# A nanobody against a helix-turn-helix regulator, mutation by mutation

Let's begin with a glutamate. It sits on a helix of our target, a helix-turn-helix transcriptional regulator from a Deltaproteobacteria bacterium, and it places a negative charge right beside a patch of leucines. Our binder is a nanobody of 118 residues.

Here is the target: MRASRSSVPLSAGPPSQAAEVIRKWRRRVGLTQEGLAQALSVTFSTVSRWENGHVLPSKLAWRALQQLAIELGCPLEDGAPEDGA

And here is the starting nanobody: QWQLVESGGGLVQAGGSLRLSCTASGFTFIGRAVGWYRQTAGNEREWVAFITIRGKLRYADSVKGRFTISRDNAKNTVYLQMNSLKPEDTAVYYCATPNPDDDSQLSWGQGTPVTVSS

The two are predicted to dock like this:
């Protein structure tokens, strides 16, 4: 796991498939929904609503998730190829 | 071929301290994020702390100000210093990092039990 990214512009906010992107990433880094909520300083209910597709994250919340992903060396998969997961 | 080994758990009175260690063999922690997690009987494992690839530290709300994660690259070891321990911290503690052979999963050690008596 290595973070060598110098810049990745995802400043436009969450993609329409944010629910799946968040769920896959959260599982990869070993977080429960509650753990992700704590890592981002949002409520458990908020993460649950993101992952069931009820609401998209705000632009601010999405940016916080991108920053955490960079810190852990596990970028969000928005621009990365999927291997049939 | 690769292994994670937690150590340093035990019995301690409330208000006391313990330092847990997580040592990797067969691969290096350099350039890797590492997490500490804990589990009580009948519950899902919960995240406790991360040390990121670049050495930034993140903590669960229940442990902020009491626990400190750190890394010693020369010893290929990550530590969890636990201060001001409470009975609610009683759990089996695990370290984890993405599996070196399949990074869609975490690799876990066997865990080190911590009991905090009142």
């Amino acid at each position: 796991m290595r973070a060598s990214r110098s810049s990745v512009p995802l400043s436009a906010g969450p993609p329409s498939q944010a629910a799946e992107v968040i769920r896959k990433w959260r599982r990869r880094v070993g977080l429960t929904q509650e753990g992700l909520a704590q890592a981002l300083s949002v409520t458990f209910s908020t993460v649950s609503r993101w992952e069931n597709g009820h609401v998209l994250p705000s632009k601010l919340a999405w940016r916080a998730l991108q920053q955490l992903a960079i810190e852990l060396g596990c970028p969000l998969e928005d621009g990365a190829p999927e291997d049939g997961a | 071929q690769w292994q994670l080994v937690e150590s340093g758990g035990g019995l301690v009175q409330a208000g006391g301290s313990l330092r847990l260690s997580c040592t990797a063999s067969g691969f290096t922690f350099i350039g890797r994020a590492v997490g500490w997690y804990r589990q009580t009987a009948g519950n899902e494992r919960e995240w406790v702390a991360f040390i990121t690839i670049r050495g930034k530290l993140r903590y669960a709300d229940s442990v902020k100000g009491r626990f400190t994660i750190s890394r010693d690259n020369a010893k290929n070891t990550v530590y969890l210093q636990m201060n001001s321990l409470k009975p609610e911290d009683t759990a089996v503690y695990y370290c984890a990092t993405p599996n070196p052979d399949d990074d869609s999963q975490l690799s876990w050690g066997q865990g080190t039990p911590v009991t905090v008596s009142s």

Nothing you will see rests on a binding measurement: the structures and the effects are all predictions. Residues are numbered sequentially along each chain, without an antibody numbering scheme.

That glutamate is target E71. In the starting model, it forms salt bridges with K56 and R58 of the nanobody's CDR2 loop. Next door, binder F50 rests against target L31 and L72. The nanobody's framework joins in too, with W47 lying across target L31, G35, Q38 and A39, and Y37 hydrogen bonding to the backbone of target V29.

Each variant carries one mutation on the best design so far, which we'll call the template.

## P98V

We start in CDR3 with P98V, and predicted affinity increases. The proline has no stable contact with the target, and the valine only grazes target C74. So light a touch hardly explains the gain, though replacing proline may also free the loop's backbone. V98 goes into the template.

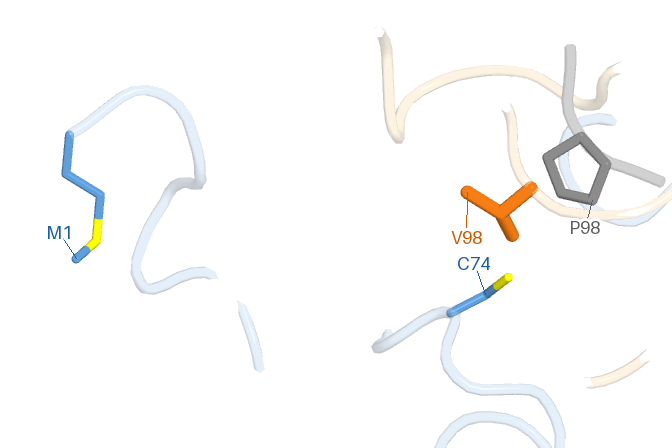
P98V near target M1 and C74, with the old side chain in gray, the new one in orange and target residues in blue. Here and below, any dashes link polar atoms that lie close in one sampled model; the text goes by what most predictions agree on, which may be fewer bonds.

## F50Y

F50Y, in CDR2, is predicted to weaken binding greatly. The phenylalanine lies against target L31 and L72, whereas with tyrosine the nanobody cannot be placed reliably. The only difference is a hydroxyl, which suggests that this greasy patch has no room or no partner for a polar group. We keep F50.

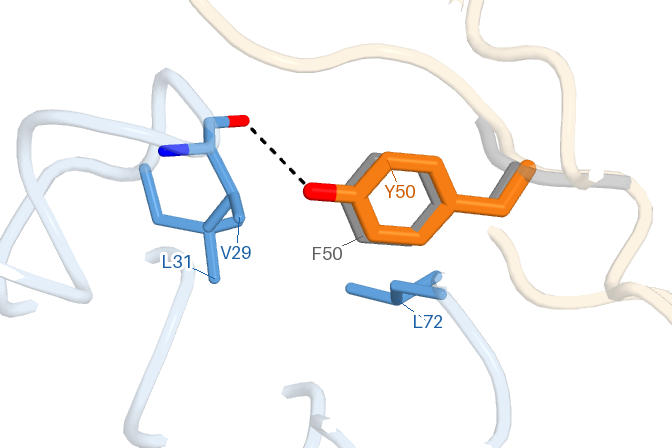
F50Y beside target V29, L31 and L72.

## R54S

Further along CDR2, R54S gives a better predicted binder. The arginine holds no lasting contact, while the serine hydrogen bonds to target E71 through both backbone and side chain. Over in CDR3, binder S104 also gains a backbone hydrogen bond to target R28. A short hydroxyl side chain seems well placed to meet the glutamate, and S54 joins V98 in the template.

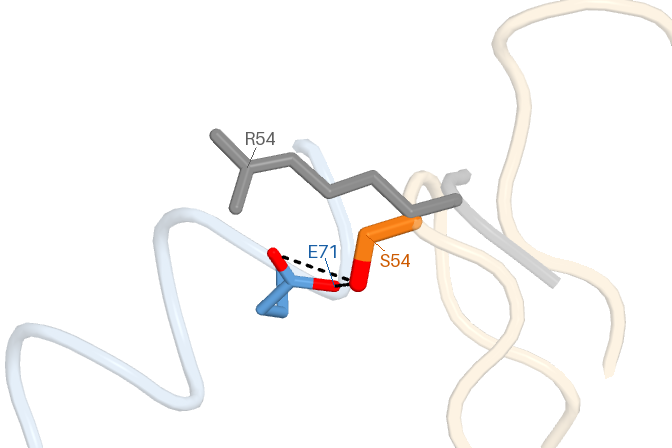
R54S and target E71.

## V98Y

Back in CDR3, predicted affinity decreases with V98Y. In the current template, the valine brushes target L72, G73 and C74, and the tyrosine settles against target R28 and C74. Notice that firmer contact need not help: the ring may cost more to accommodate than it returns. The valine stays.

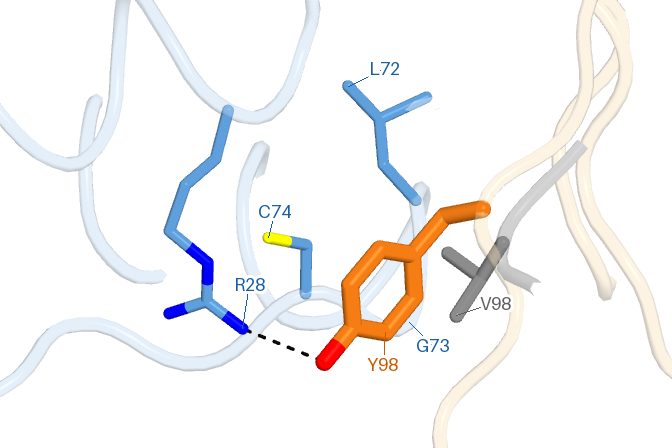
V98Y among target R28, L72, G73 and C74.

## F50D

F50D makes a much poorer predicted binder. The ring that covers target L31 and L72 is gone, and no trustworthy arrangement of the complex emerges. Burying a charge against leucines is generally costly. Taken with the tyrosine, this points to a need for a nonpolar side chain here, and the template is unchanged.

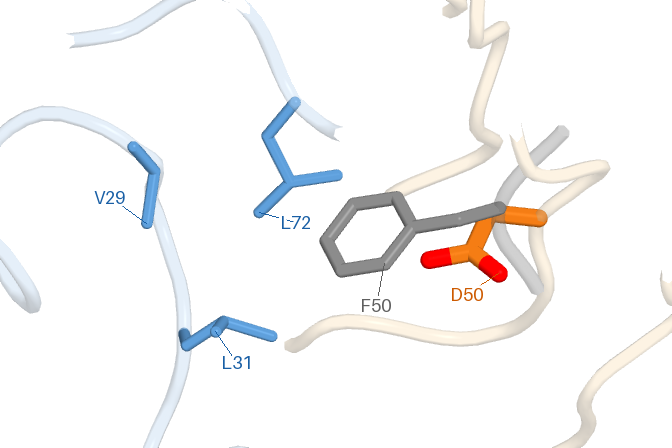
F50D with target V29, L31 and L72.

## S54N

With S54N, predicted affinity decreases. The serine's hydrogen bonds to target E71 disappear, as does one from binder T52, and the asparagine finds no regular partner. Binder K56 and R58 gain salt bridges to E71, and R58 leans on target L68, but these apparently do not compensate. We stay with serine.

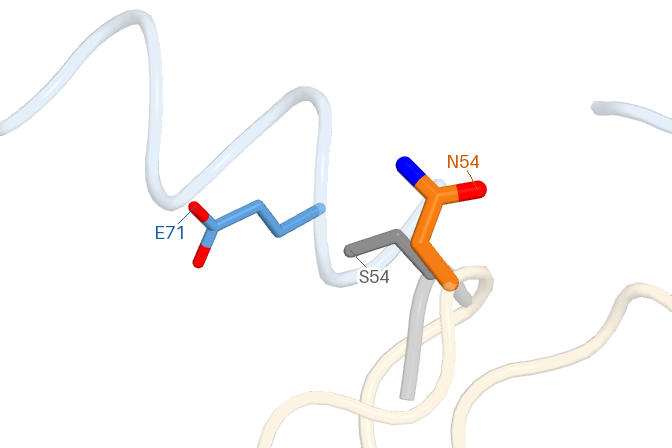
S54N next to target E71.

## R58L

R58L, at the far end of CDR2, is predicted to strengthen binding. The arginine hydrogen bonds to the backbone of target A39, while the leucine merely skims target L68, so the contacts alone don't account for the result. Perhaps a long, charged side chain pays more in lost water and mobility than its bond is worth. The template now carries V98, S54 and L58.

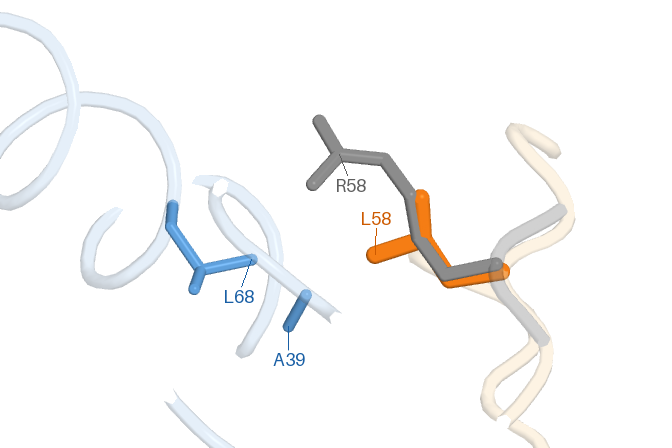
R58L with target A39 and L68.

## T97Y

At the base of CDR3, T97Y yields a poorer predicted binder. Neither threonine nor tyrosine keeps up a contact with the target, but binder S104 loses its backbone hydrogen bond to target R28. The bulky ring may be disturbing the loop from its foot. We set this variant aside.

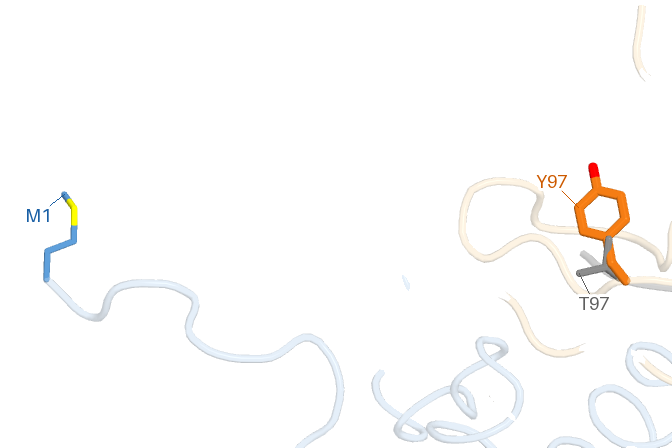
T97Y near target M1.

## T97L

Predicted affinity also decreases with T97L. The leucine, like the threonine, has no settled contact with the target, so the interface offers no explanation. Both replacements are larger than threonine and lack its branch next to the backbone, which may matter for supporting CDR3. T97 remains.

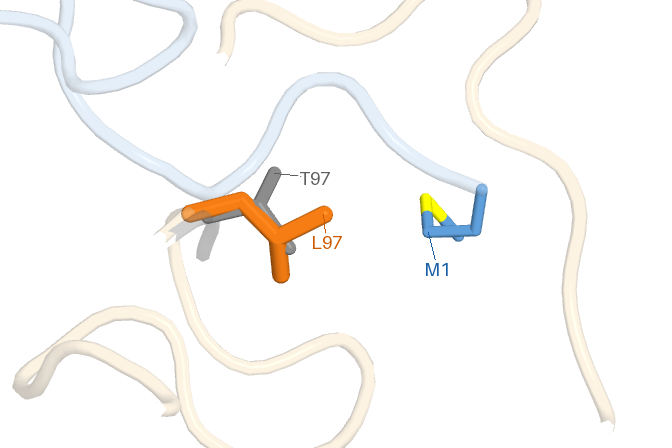
T97L near target M1.

## S54A

S54A is predicted to weaken binding sharply. The alanine preserves the backbone hydrogen bond to target E71 but cannot make the side-chain one. This is a clean comparison, because alanine is serine without its hydroxyl, and it suggests that the hydroxyl supplies much of the value of S54, which we retain.

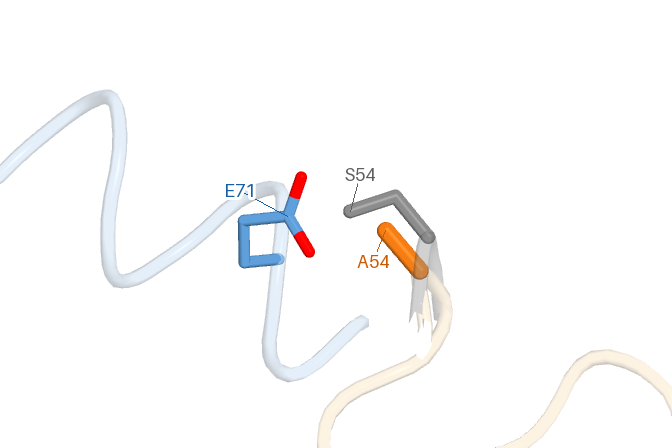
S54A beside target E71.

## I53R

One residue earlier, I53R leaves predicted affinity about where it is. Both residues lie against target E71 and hydrogen bond to it backbone to backbone, and the arginine also reaches target L72. A bond between backbones needs no particular side chain, which may explain the tolerance. The template keeps I53.

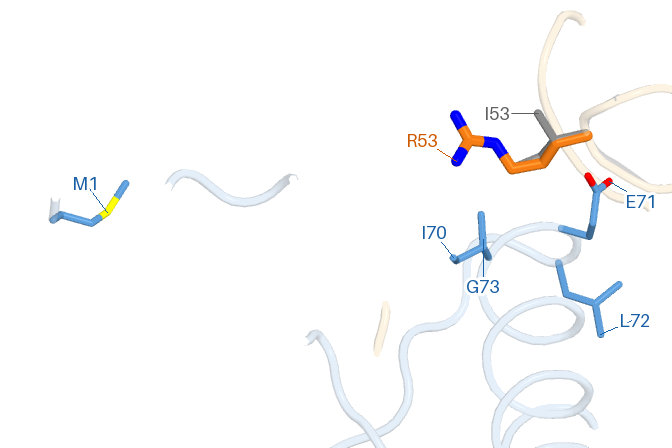
I53R with target M1 and the stretch from I70 to G73.

## A33M

In CDR1, A33M produces a far poorer predicted binder. Alanine and methionine both contact target L72, and binder D103 even picks up a contact with target P75, so no lost interaction explains the drop. A reasonable inference is that alanine already fills the space and methionine crowds it. We keep the alanine.

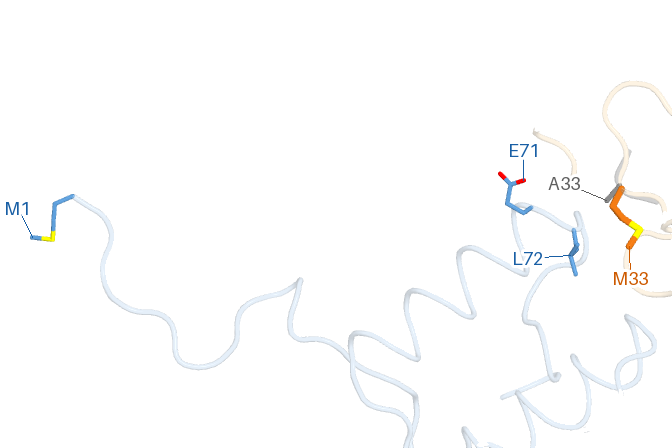
A33M near target M1, E71 and L72.

## V98P

V98P restores the starting residue, and predicted affinity is essentially unchanged. Either side chain makes only glancing contact with target L72 and G73. With proline, binder D103 also meets target P75, and binder L106 meets target R28. Valine's earlier advantage may therefore depend on the rest of the sequence, which has since changed in CDR2. V98 stays in the template.

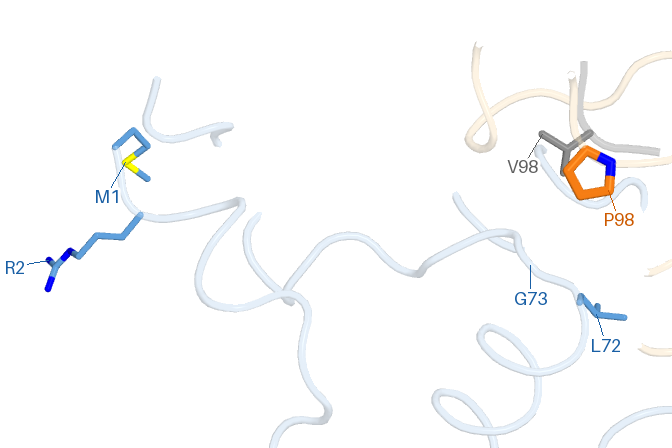
V98P among target M1, R2, L72 and G73.

## S104G

S104G, in CDR3, is predicted neither to strengthen nor to weaken binding appreciably. The serine's backbone hydrogen bond to target R28 gives way to a faint touch from glycine. That bond seems to contribute little, so its loss is probably not the whole story for T97Y. We carry on with S104.

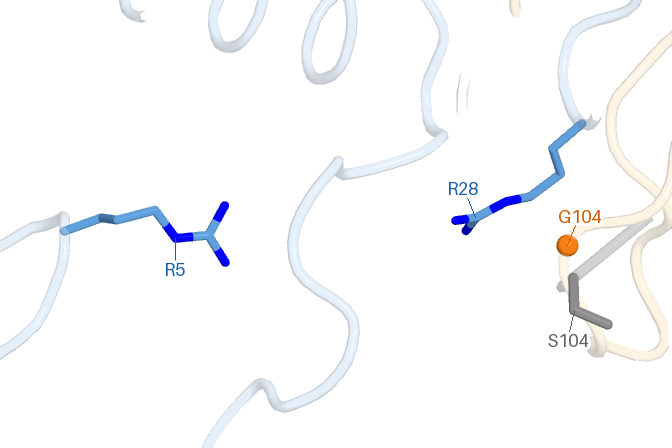
S104G with target R5 and R28.

## V34M

Returning to CDR1, we find that V34M decreases predicted affinity. Neither residue engages the target consistently, so the effect is presumably indirect. This position usually points into a nanobody's core, where a longer side chain could displace neighbors such as binder A33. The valine is retained.

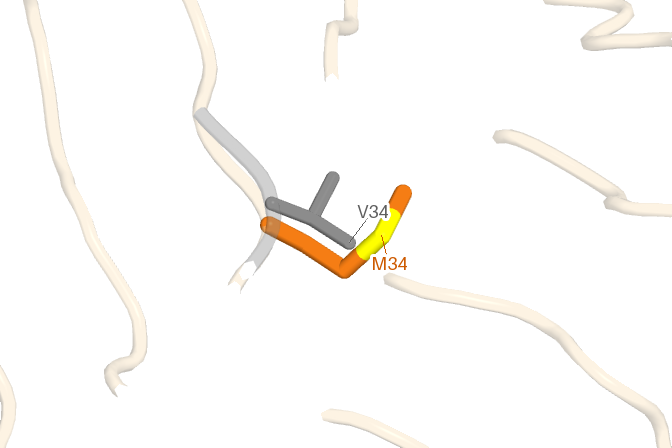
V34M, with no target residue close enough to be drawn.

## T52F

The CDR2 mutation T52F gives a much poorer predicted binder. The threonine both nestles against target E71 and hydrogen bonds to it, while with phenylalanine the binding mode becomes uncertain. The likely trouble is that a large ring, unable to replace that bond, is forced up against a charged group. T52 stays.

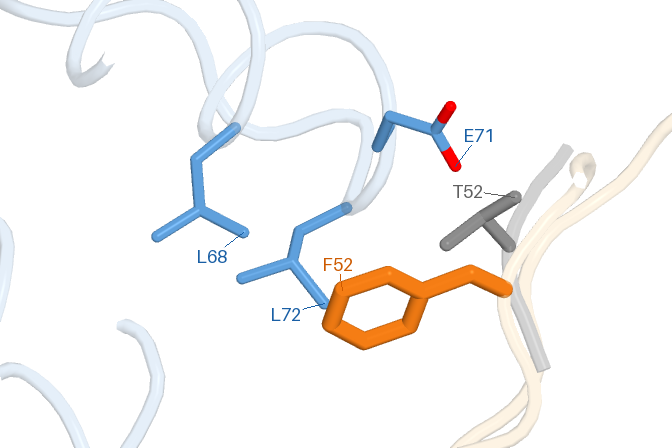
T52F beside target L68, E71 and L72.

## S54D

Predicted affinity decreases steeply with S54D. The aspartate keeps neither of the serine's bonds to target E71, and the nanobody shifts on the target. Binder T52 loses its hydrogen bond to E71, and binder S104 loses its own to target R28. Repulsion between the aspartate and the glutamate is the natural reading, and we hold on to serine.

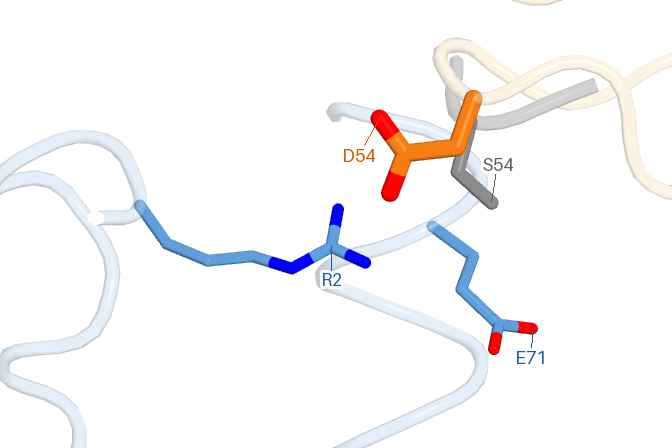
S54D with target R2 and E71.

## R32G

R32G, in CDR1, is predicted to weaken binding severely. Neither arginine nor glycine has a persistent target contact, and binder V98 actually gains one with target G73, so the contacts leave this unexplained. Glycine may loosen the loop that positions binder A33. The arginine remains.

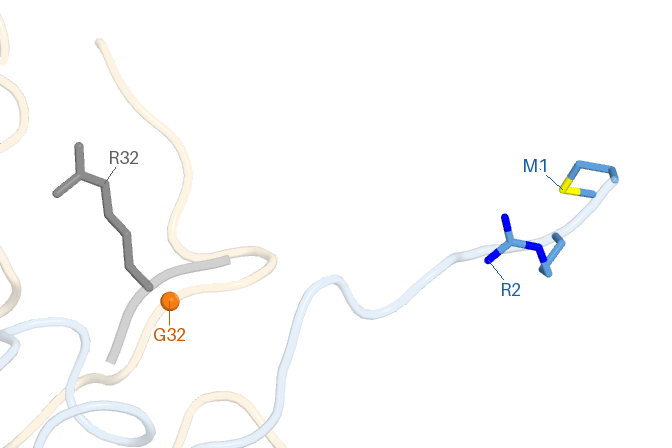
R32G near target M1 and R2.

## V34I

V34I is about as good a predicted binder as the template. Like valine, isoleucine makes no sustained contact with the target. Both branch next to the backbone and methionine does not, so shape may be what counts here. We leave V34 in place.

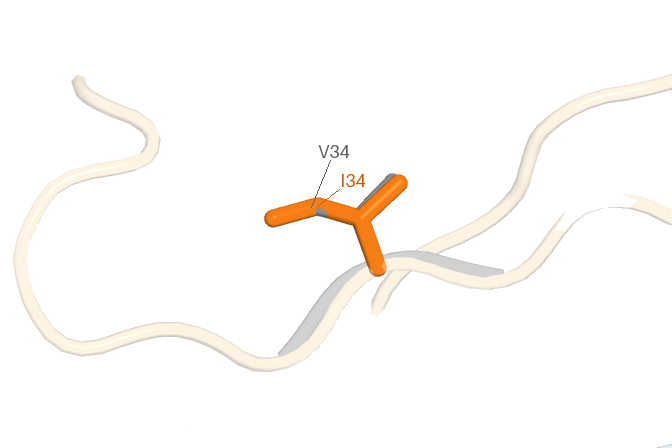
V34I, with no target residue within drawing range.

## What this target wants from a binder

The best design overall combines R54S, R58L and P98V. It is a far better predicted binder than the start, and its interface is modelled with confidence.

Here is its sequence: QWQLVESGGGLVQAGGSLRLSCTASGFTFIGRAVGWYRQTAGNEREWVAFITISGKLLYADSVKGRFTISRDNAKNTVYLQMNSLKPEDTAVYYCATVNPDDDSQLSWGQGTPVTVSS

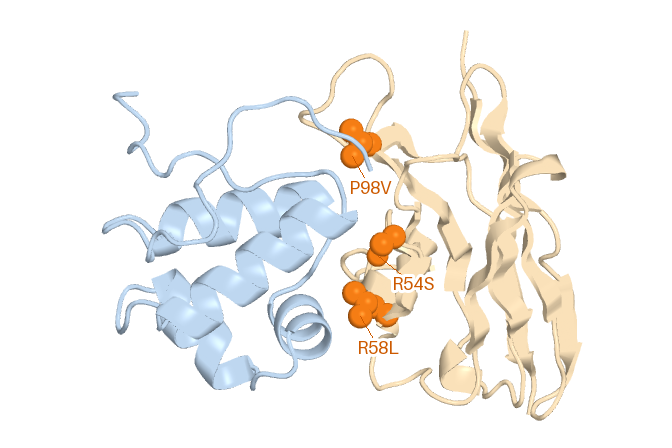
The whole final complex, with the target in pale blue, the binder in pale orange and the side chains that differ from the start as orange spheres.

So we come back to the glutamate. Around target E71, the predictions favor short hydroxyl side chains at binder T52 and S54, with the backbone of position 53 bonding between them. For the neighboring leucines, they favor a nonpolar ring at binder F50 and a small side chain at binder A33.

The rest of the modelled interface is largely untested by these variants. Binder W47 covers target L31, G35 and A39, binder Y37 and L106 meet target V29, and binder E44 and D61 reach target T32 and Q38, respectively. At the edges, leucine is preferred to arginine at binder position 58, and either valine or proline serves at 98 in the final setting.

The predictions argue against polar groups at binder position 50, against losing the hydroxyl or adding a negative charge at 54, and against bulk at 33, 52, 97 or 98. They also favor keeping R32 and a branched side chain at 34, a reminder that a residue can matter without holding on to the target.